An arginine on a surface loop marked this site, offering a binder both a positive charge and hydrogen-bond donors. The target was a bacterial methylated-DNA-[protein]-cysteine S-methyltransferase DNA binding domain-containing protein, and the binder was a 118-residue nanobody. All structures and outcomes described here came from computation, and none was measured.

Target sequence: MPTVSPSIRQKIYALVSRIPEGTVATYGQIAERVGMGPRQVGRALAEMPKGVACPWHRVINARGEVSLRSGSKVAHLKQQRLLEREGVVFRNGRVDLEVYRWHPDV

Starting nanobody: QVQLVETGGGLVQPGGSLKLSCAASGSVSNIYQMGWYRQAPGKQRELVATMTRDDVINSEDSVKGRFTISRDNAKNTVYLQMNSLKPEDTAVYYCNARVIGRRNYNYWGQGTQVTVSS

A model of the two together, with the target as the first chain:
Amino acid sequence: MPTVSPSIRQKIYALVSRIPEGTVATYGQIAERVGMGPRQVGRALAEMPKGVACPWHRVINARGEVSLRSGSKVAHLKQQRLLEREGVVFRNGRVDLEVYRWHPDV
Amino acid sequence: QVQLVETGGGLVQPGGSLKLSCAASGSVSNIYQMGWYRQAPGKQRELVATMTRDDVINSEDSVKGRFTISRDNAKNTVYLQMNSLKPEDTAVYYCNARVIGRRNYNYWGQGTQVTVSS
Repeated sequence: MPTVSPSIRQKIYALVSRIPEGTVATYGQIAERVGMGPRQVGRALAEMPKGVACPWHRVINARGEVSLRSGSKVAHLKQQRLLEREGVVFRNGRVDLEVYRWHPDV
Repeated sequence: QVQLVETGGGLVQPGGSLKLSCAASGSVSNIYQMGWYRQAPGKQRELVATMTRDDVINSEDSVKGRFTISRDNAKNTVYLQMNSLKPEDTAVYYCNARVIGRRNYNYWGQGTQVTVSS
């Protein structure tokens, strides 16, 4: 599995930091813009160093679901709660991407 | 585009009540969700209560039982009834409308001050 270089990690964090409150992006959206795969984006966010202020909770999968990054149900519920506090609505464990997906170029 | 006009803020004593109104105009047919956020001095803006057009309500735990969000679809207006007000509720209250389309936009009102002080 290719490691994510420090410069690419910084690009991922900078791009994710642009996602507005109450809005989500998919791993694929981030990956396309930084030239990586969605799995590598997920890994970079999961391995984010302490003290980096990045709204990782605003990145979800293409099905509109929060992802279990460490396999922890607690982390999954924390991500959902953070999004709900920003006004994102979950229905049957999914976010309606037509409503909440970030469109940064338009 | 959507314009939001907020009314109802003011100064009130602890234990008192206020009702905020937010009327939406313009391209209102694509509004999916309306609601209220607040920002106290030195704090980040936080959700107070929101309501989707199919009546799903989110509200912050600290206001449950005291604040009630409601709407009037004919007027494209959302209300926030605030009862049992506490000094901790002092903030600028902002109306928000989420619109779906080619870009999913959030529109914000200019805010209305709520001050709870004896």

Residues are numbered sequentially along each chain, without an antibody numbering scheme. In the starting model, the arginine, target R91, met binder Y32 and D54. The nanobody's framework lay against the target helix carrying R85 and E86, while CDR3 reached target V99 and Y100. Each step altered the current lead, the best design up to that point, and was compared with it.

## Step 1: position 32

The CDR1 substitution Y32→V was predicted to reduce affinity. The tyrosine had hydrogen-bonded to target R91 and rested against target V99, and the variant could not be placed reliably. Valine is shorter and has no hydroxyl, a loss that this version of the binder apparently could not absorb. The lead was unchanged.

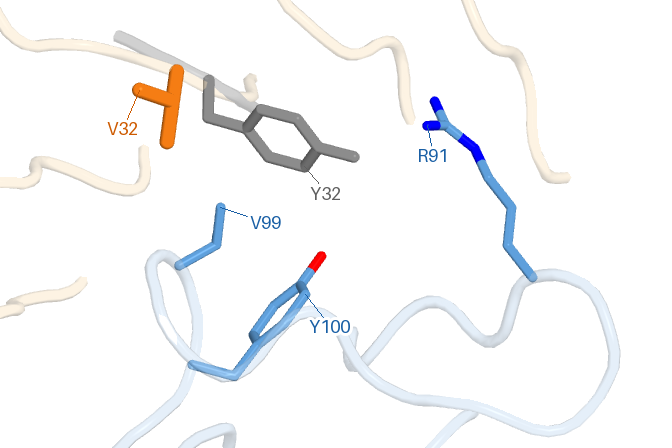
Y32→V near target R91, V99 and Y100, with the old side chain in gray, the new one in orange and target residues in blue. Here and below, any dashes link polar atoms that lie close in one sampled model; only those that persist from model to model count as bonds in the text.

## Step 2: positions 98 and 105

The variant with R98→T and Y105→R, both in CDR3, was modelled as strongly destabilizing for binding and was discarded. Binder R98 had donated a hydrogen bond to the backbone of target G22 and lain against target V99 and Y100, whereas binder Y105 had no consistent partner. No dependable pose emerged. Threonine lacks arginine's reach, but either substitution could have contributed.

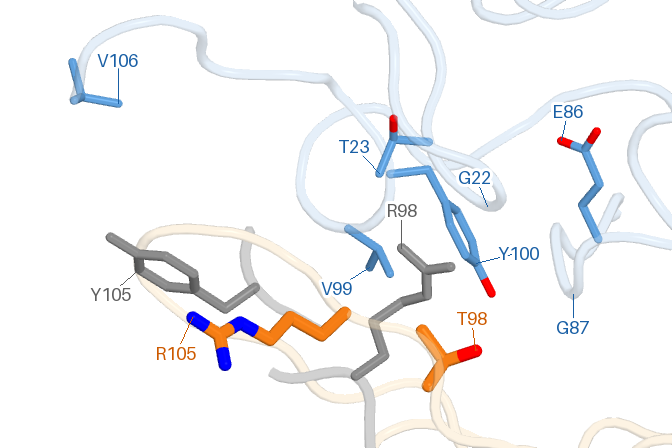
R98→T and Y105→R, with target G22, T23, V99, Y100 and V106.

## Step 3: position 105

In the presence of Y105→F, predicted binding appeared essentially unaffected. Neither aromatic side chain held a steady contact with the target, so the tyrosine hydroxyl seemed dispensable. The lead kept its tyrosine.

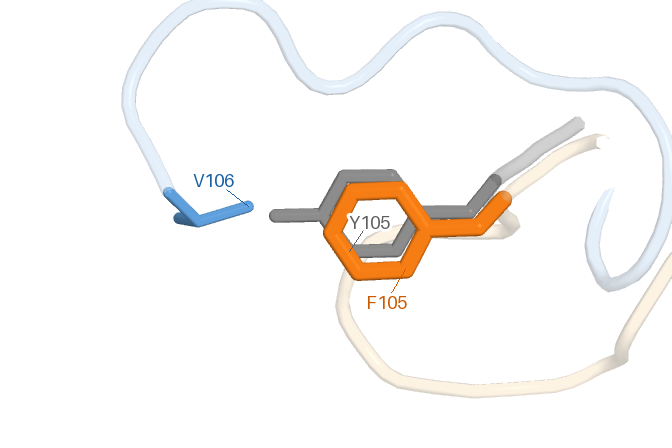
Y105→F beside target V106.

## Step 4: positions 98 and 104

Together, the CDR3 substitutions R98→K and N104→D sharply reduced predicted affinity, and neither was kept. Binder N104 had hydrogen-bonded to the backbone of target E98, V99 and R101, but the variant's pose was uncertain. Aspartate cannot donate hydrogen bonds as an amide does, and lysine preserves arginine's charge without its flat guanidinium group. Either difference might have mattered.

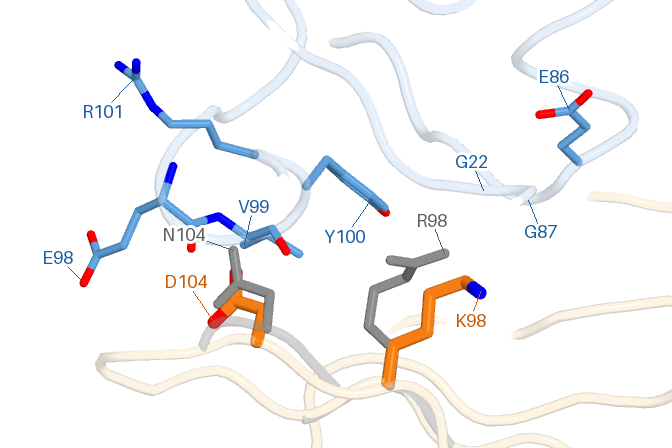
R98→K and N104→D laid onto the earlier design's pose, with target G22, E98, V99, Y100 and R101.

## Step 5: positions 98 and 106

For R98→V with N106→T in CDR3, the computed verdict was a large loss of binding. Binder N106 had only grazed target E21 and T23, and the variant found no convincing placement. Every variant lacking binder R98 had fared badly, suggesting that its reach to target G22 mattered, although each carried a second substitution. The lead stood.

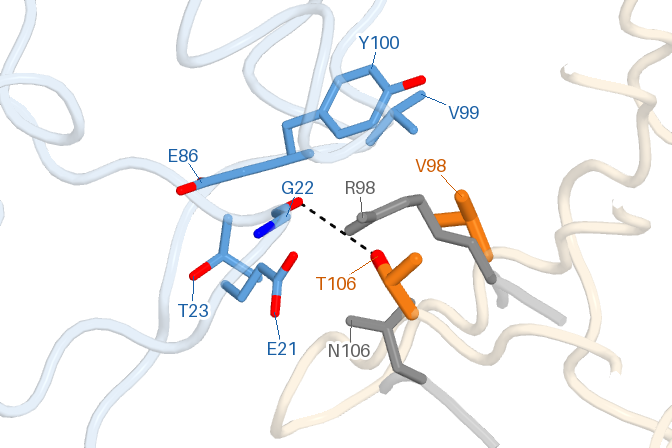
R98→V and N106→T, with target E21, G22, T23, V99 and Y100.

## Step 6: position 105

With Y105→M, predicted binding appeared diminished, and the substitution was dropped. The tyrosine had no regular target contact to lose, yet the variant's pose was unreliable, so contacts did not explain the result. Since phenylalanine had been tolerated, an aromatic ring may have helped support the shape of CDR3.

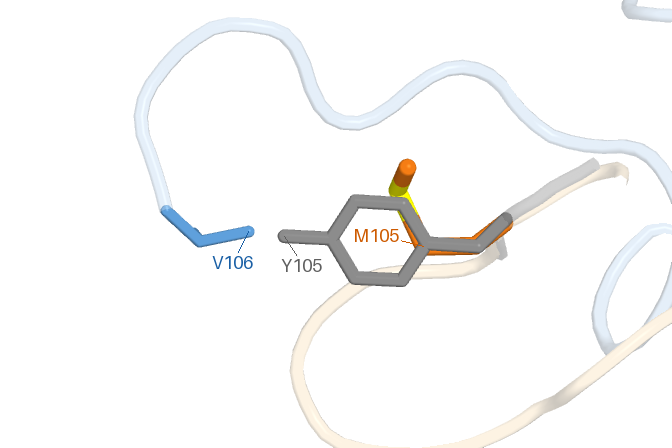
Y105→M beside target V106.

## Step 7: positions 33 and 102

Q33→Y in CDR1 with R102→K in CDR3 was predicted to enhance affinity, and this variant became the current lead. Binder Y33 retained the hydrogen bond to the backbone of target G87 and traded the bond to target Y100 for packing against target G87 and V89. Binder K102 only brushed target H103, much as the arginine had.

Elsewhere, binder Y32 gained packing on target V89 and R91, binder N58 settled against target E84, and binder N104 lost its bond to target E98. The added packing may have helped, but the credit could not be divided between the substitutions.

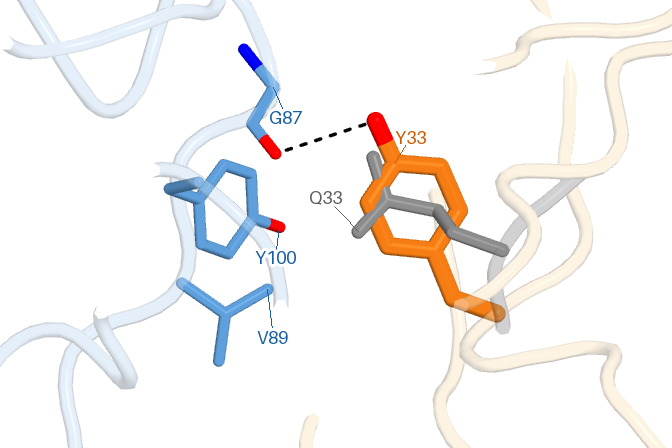
Q33→Y among target G87, V89 and Y100.

## Step 8: positions 33, 103 and 104

The variant combining Y33→F, R103→G and N104→D was modelled as severely destabilizing for binding and was set aside. In the lead, these binder residues had hydrogen-bonded to the target backbone at G87, V106 and R101, respectively. Each substitution removed a side-chain donor, and glycine could also have loosened CDR3. With no trustworthy pose, these effects could not be separated.

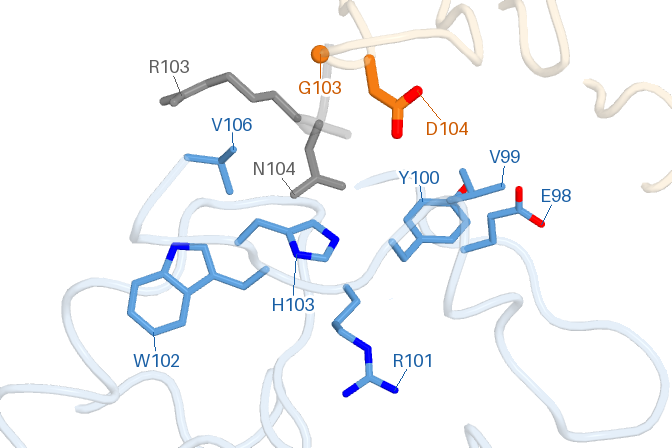
R103→G and N104→D laid onto the earlier design's pose, with target V99, R101, H103 and V106.

## Step 9: positions 52, 56 and 104

In the presence of T52→S and V56→T in CDR2 and N104→S in CDR3, predicted binding appeared greatly diminished, so the lead was retained. Binder T52 and V56 had both packed against target V89, with T52 also hydrogen-bonding to target R91. The variant could not be positioned with confidence. It offered less nonpolar surface to that valine and a shorter side chain toward the backbone of target R101, either of which could have been costly.

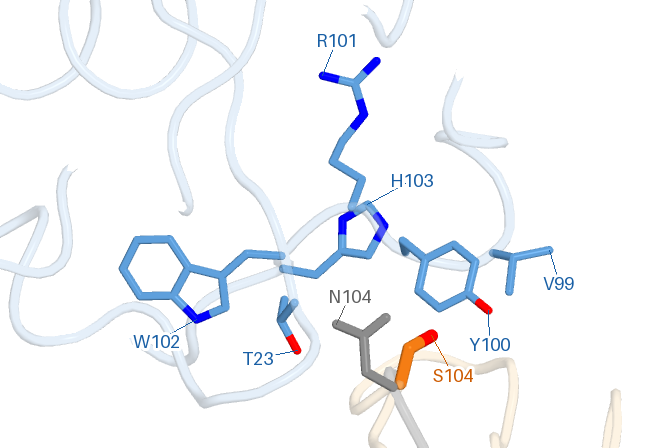
N104→S near target V99, Y100, R101 and H103.

## Step 10: positions 52 and 56

The pair T52→S and V56→E was predicted to be strongly affinity-reducing and was not carried forward. Again no reliable pose emerged, this time with binder N104 intact. Removing a methyl group and introducing a charge beside target V89 plausibly spoiled a hydrophobic contact, although neither substitution was tested alone.

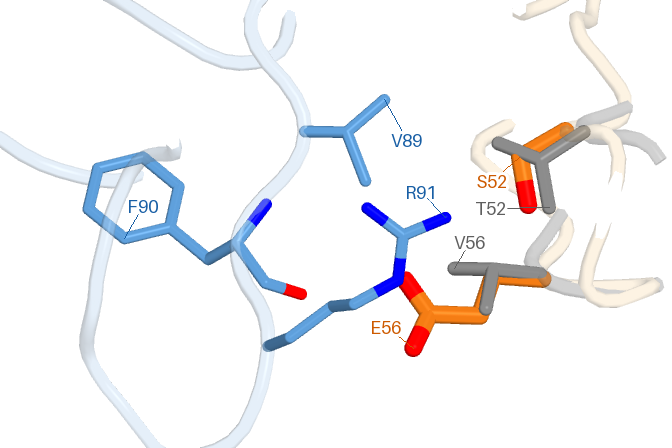
T52→S and V56→E laid onto the earlier design's pose, with target V89, F90 and R91.

## Step 11: position 58

The CDR2 substitution N58→L was modelled as stabilizing for binding and entered the current lead. Asparagine had touched target E84 and hydrogen-bonded to its backbone. Leucine gave up that bond but packed across target E84, G87 and V89, while binder K102 and Y105 gained packing on target H103 and T23, respectively. Covering the exposed valine and neighboring glycine was apparently worth more than the lost hydrogen bond.

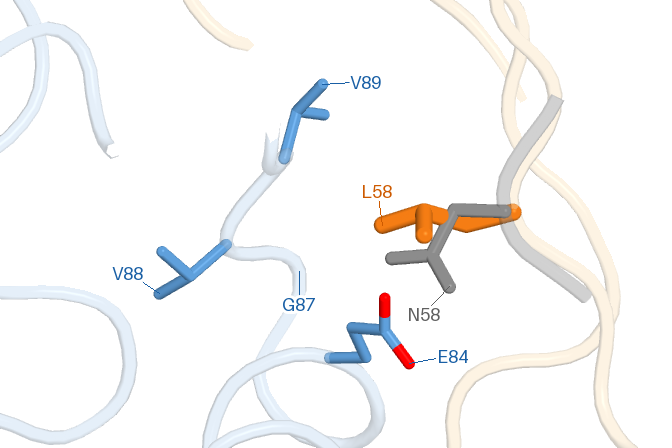
N58→L with target E84, G87, V88 and V89.

## Step 12: position 33

With the reversion Y33→Q, predicted binding appeared about the same, and the lead kept Y33. Glutamine preserved the bond to the backbone of target G87 and recovered the one to target Y100, at the expense of the ring's packing. Binder Y32 left target V89 as binder T52 packed against it, and binder Y37 bonded to the backbone of target E86. The two arrangements seemed to offer comparable value.

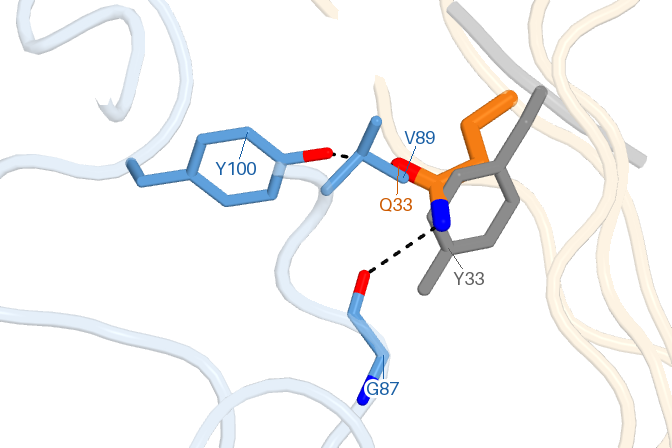
Y33→Q among target G87, V89 and Y100.

## Step 13: position 54

D54→W in CDR2 was predicted to reduce affinity severely and was rejected. The aspartate had formed a salt bridge with target R91, and the variant had no credible pose. Tryptophan can stack against arginine, but here a bulky neutral ring apparently could not stand in for a small negative charge.

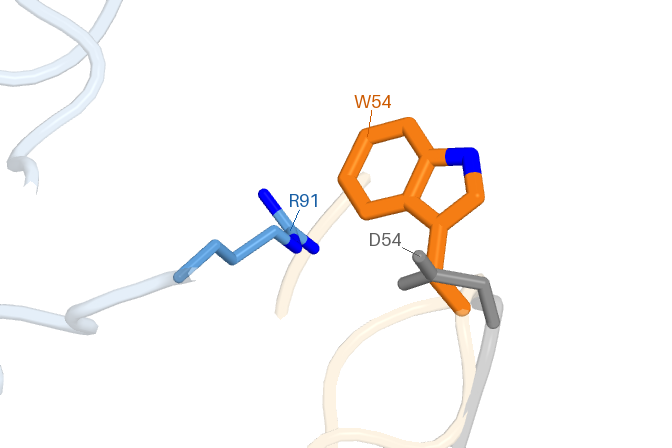
D54→W laid onto the earlier design's pose, beside target R91.

## Step 14: position 105

For Y105→E, the computed verdict was strongly destabilizing, and the lead stayed in place. The tyrosine had by now been resting on target T23, whereas glutamate made no lasting contact. Binder Y32 and K102 also lost packing on target V89 and H103, respectively, though binder Y37 gained a bond to target E86. The result fitted a preference for an aromatic ring, and repulsion from nearby target E21 may have added to the cost.

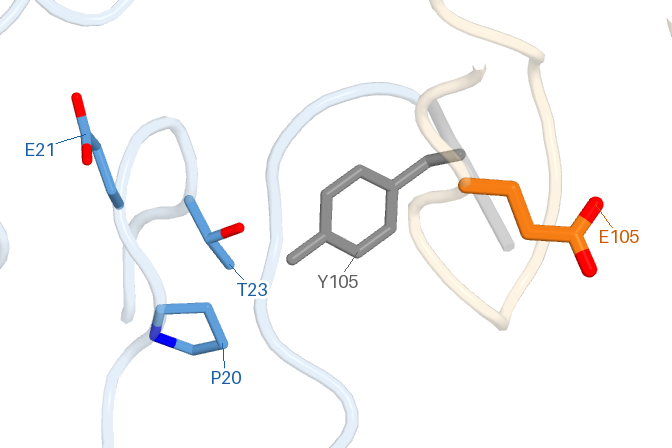
Y105→E near target P20, E21 and T23.

## Step 15: position 54

In the presence of D54→R, predicted binding appeared much weaker, and the aspartate was retained. The substitution put a positive charge where the partner of target R91 had been, and the pose became uncertain. Together with the tryptophan result, this suggested that the salt bridge anchored the interface, although both replacements were also much larger.

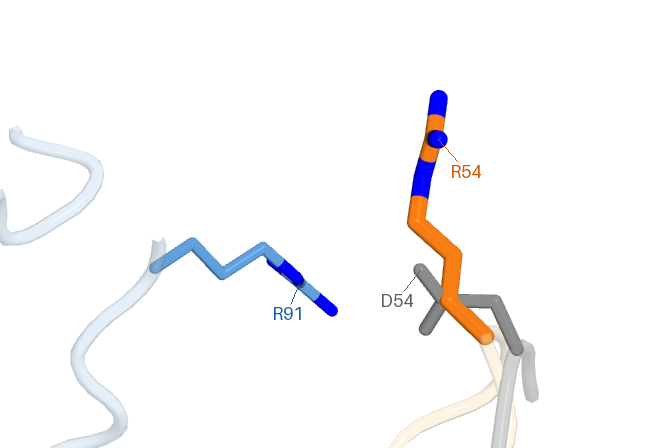
D54→R laid onto the earlier design's pose, beside target R91.

## Step 16: positions 32 and 102

Y32→V with K102→R was predicted to lower affinity sharply, leaving the lead as it was. Binder Y32 had packed against target V89, R91, V99 and Y100 and hydrogen-bonded to R91, while binder K102 had lain against target H103 and V106. The variant could not be placed dependably. Uncompensated loss of the ring's broad contact was a plausible cause, though the arginine may have contributed.

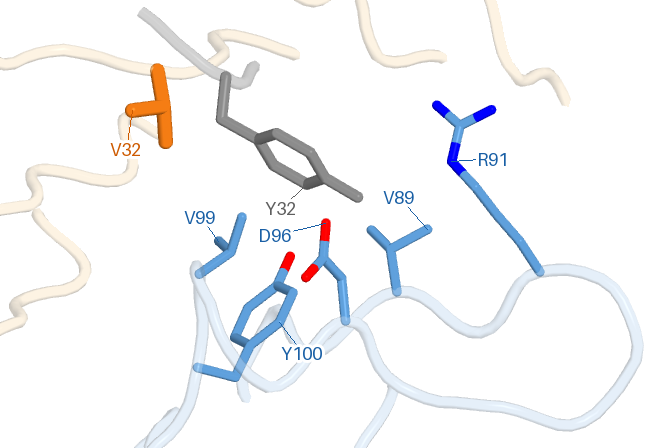
Y32→V with target V89, R91, D96, V99 and Y100.

## Step 17: positions 32, 33 and 106

The variant carrying Y32→V, Y33→Q and N106→Q was modelled as stabilizing for binding and became the current lead. The pose shifted. Binder V32 packed only on target V99, and binder Q33 hydrogen-bonded to target Y100 and the backbone of G87. Binder Q106 reached the backbone of target E21, where the shorter asparagine had held no steady contact.

Binder Y37, L47 and T52 gained contacts with target E86, G87 and V89, respectively, while binder K102 and Y105 lost their packing on target H103 and T23. Y32→V had fared poorly before, and Y33→Q alone had been neutral. The gain may therefore have come from Q106 or from the combination in its new pose, but N106→Q was never tested alone.

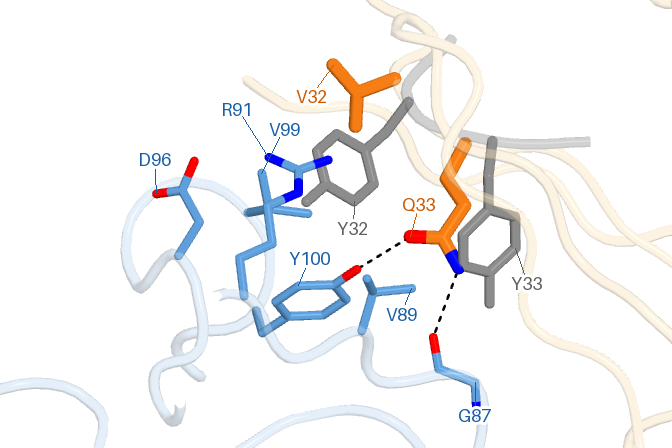
Y32→V and Y33→Q with target G87, V89, R91, V99 and Y100.

## Step 18: position 58

With L58→R, predicted binding appeared largely unaffected, so leucine stayed. Arginine kept the packing on target V89 and exchanged contacts with target E84 and G87 for a hydrogen bond to the backbone of target F90. Binder L47 gained a backbone bond to target R85, while binder T52 lost its packing on target V89. Arginine's long aliphatic stem may have done part of leucine's job.

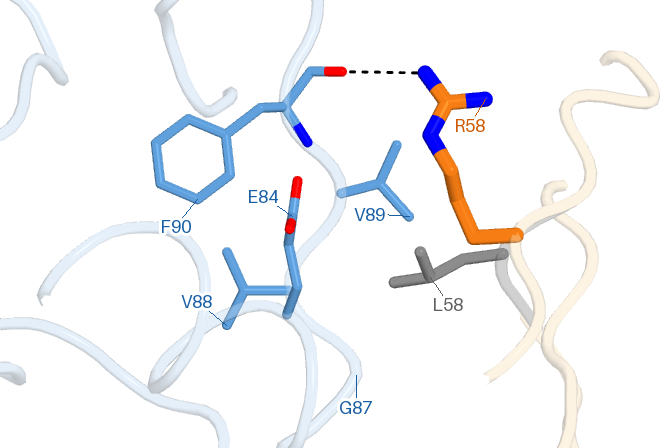
L58→R with target E84, G87, V89 and F90.

## The resulting design

The best design was the lead from step 17, which differed from the start by Y32→V, N58→L, R102→K and N106→Q. Its predicted binding was far better than the starting nanobody's, and its modelled interface was moderately confident.

Final nanobody: QVQLVETGGGLVQPGGSLKLSCAASGSVSNIVQMGWYRQAPGKQRELVATMTRDDVILSEDSVKGRFTISRDNAKNTVYLQMNSLKPEDTAVYYCNARVIGKRNYQYWGQGTQVTVSS

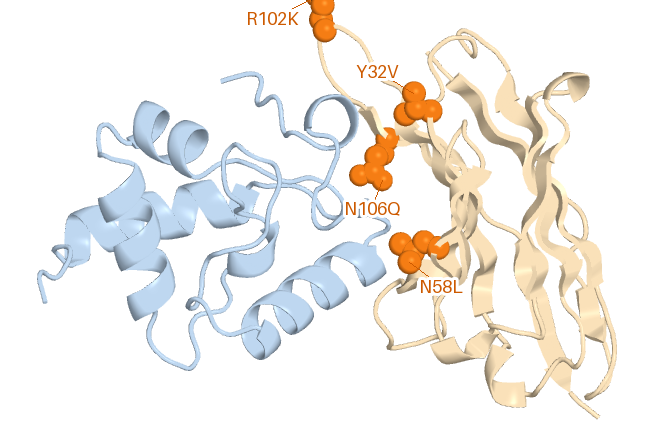
The final complex, with the target in pale blue, the binder in pale orange and side chains that differ from the start as orange spheres.

## What the predictions favored

The predictions favored a small acidic residue at binder position 54, opposite target R91, and nonpolar cover for target V89 from binder T52, V56 and L58. Leucine at 58 was the only single substitution to improve predicted binding, and arginine did about as well there.

Exposed target backbone appeared to suit hydrogen-bond donors: binder Q33 or Y33 at target G87, binder R98 at target G22 and E86, binder N104 at target E98, V99 and R101, and binder Q106 at target E21. The evidence for positions 98, 104 and 106 came only from combined substitutions. At the edges of the final model, binder D61 and R103 formed salt bridges with target R81 and D105, respectively.

The predictions argued against bulk or positive charge at binder 54, more polar residues at 52 and 56 together, and loss of the aromatic ring at 105. They also favored keeping R98 and N104. Valine at binder 32 was favored only in a shifted pose that included Q33 and Q106, so its value could not be judged apart from the rest of the design.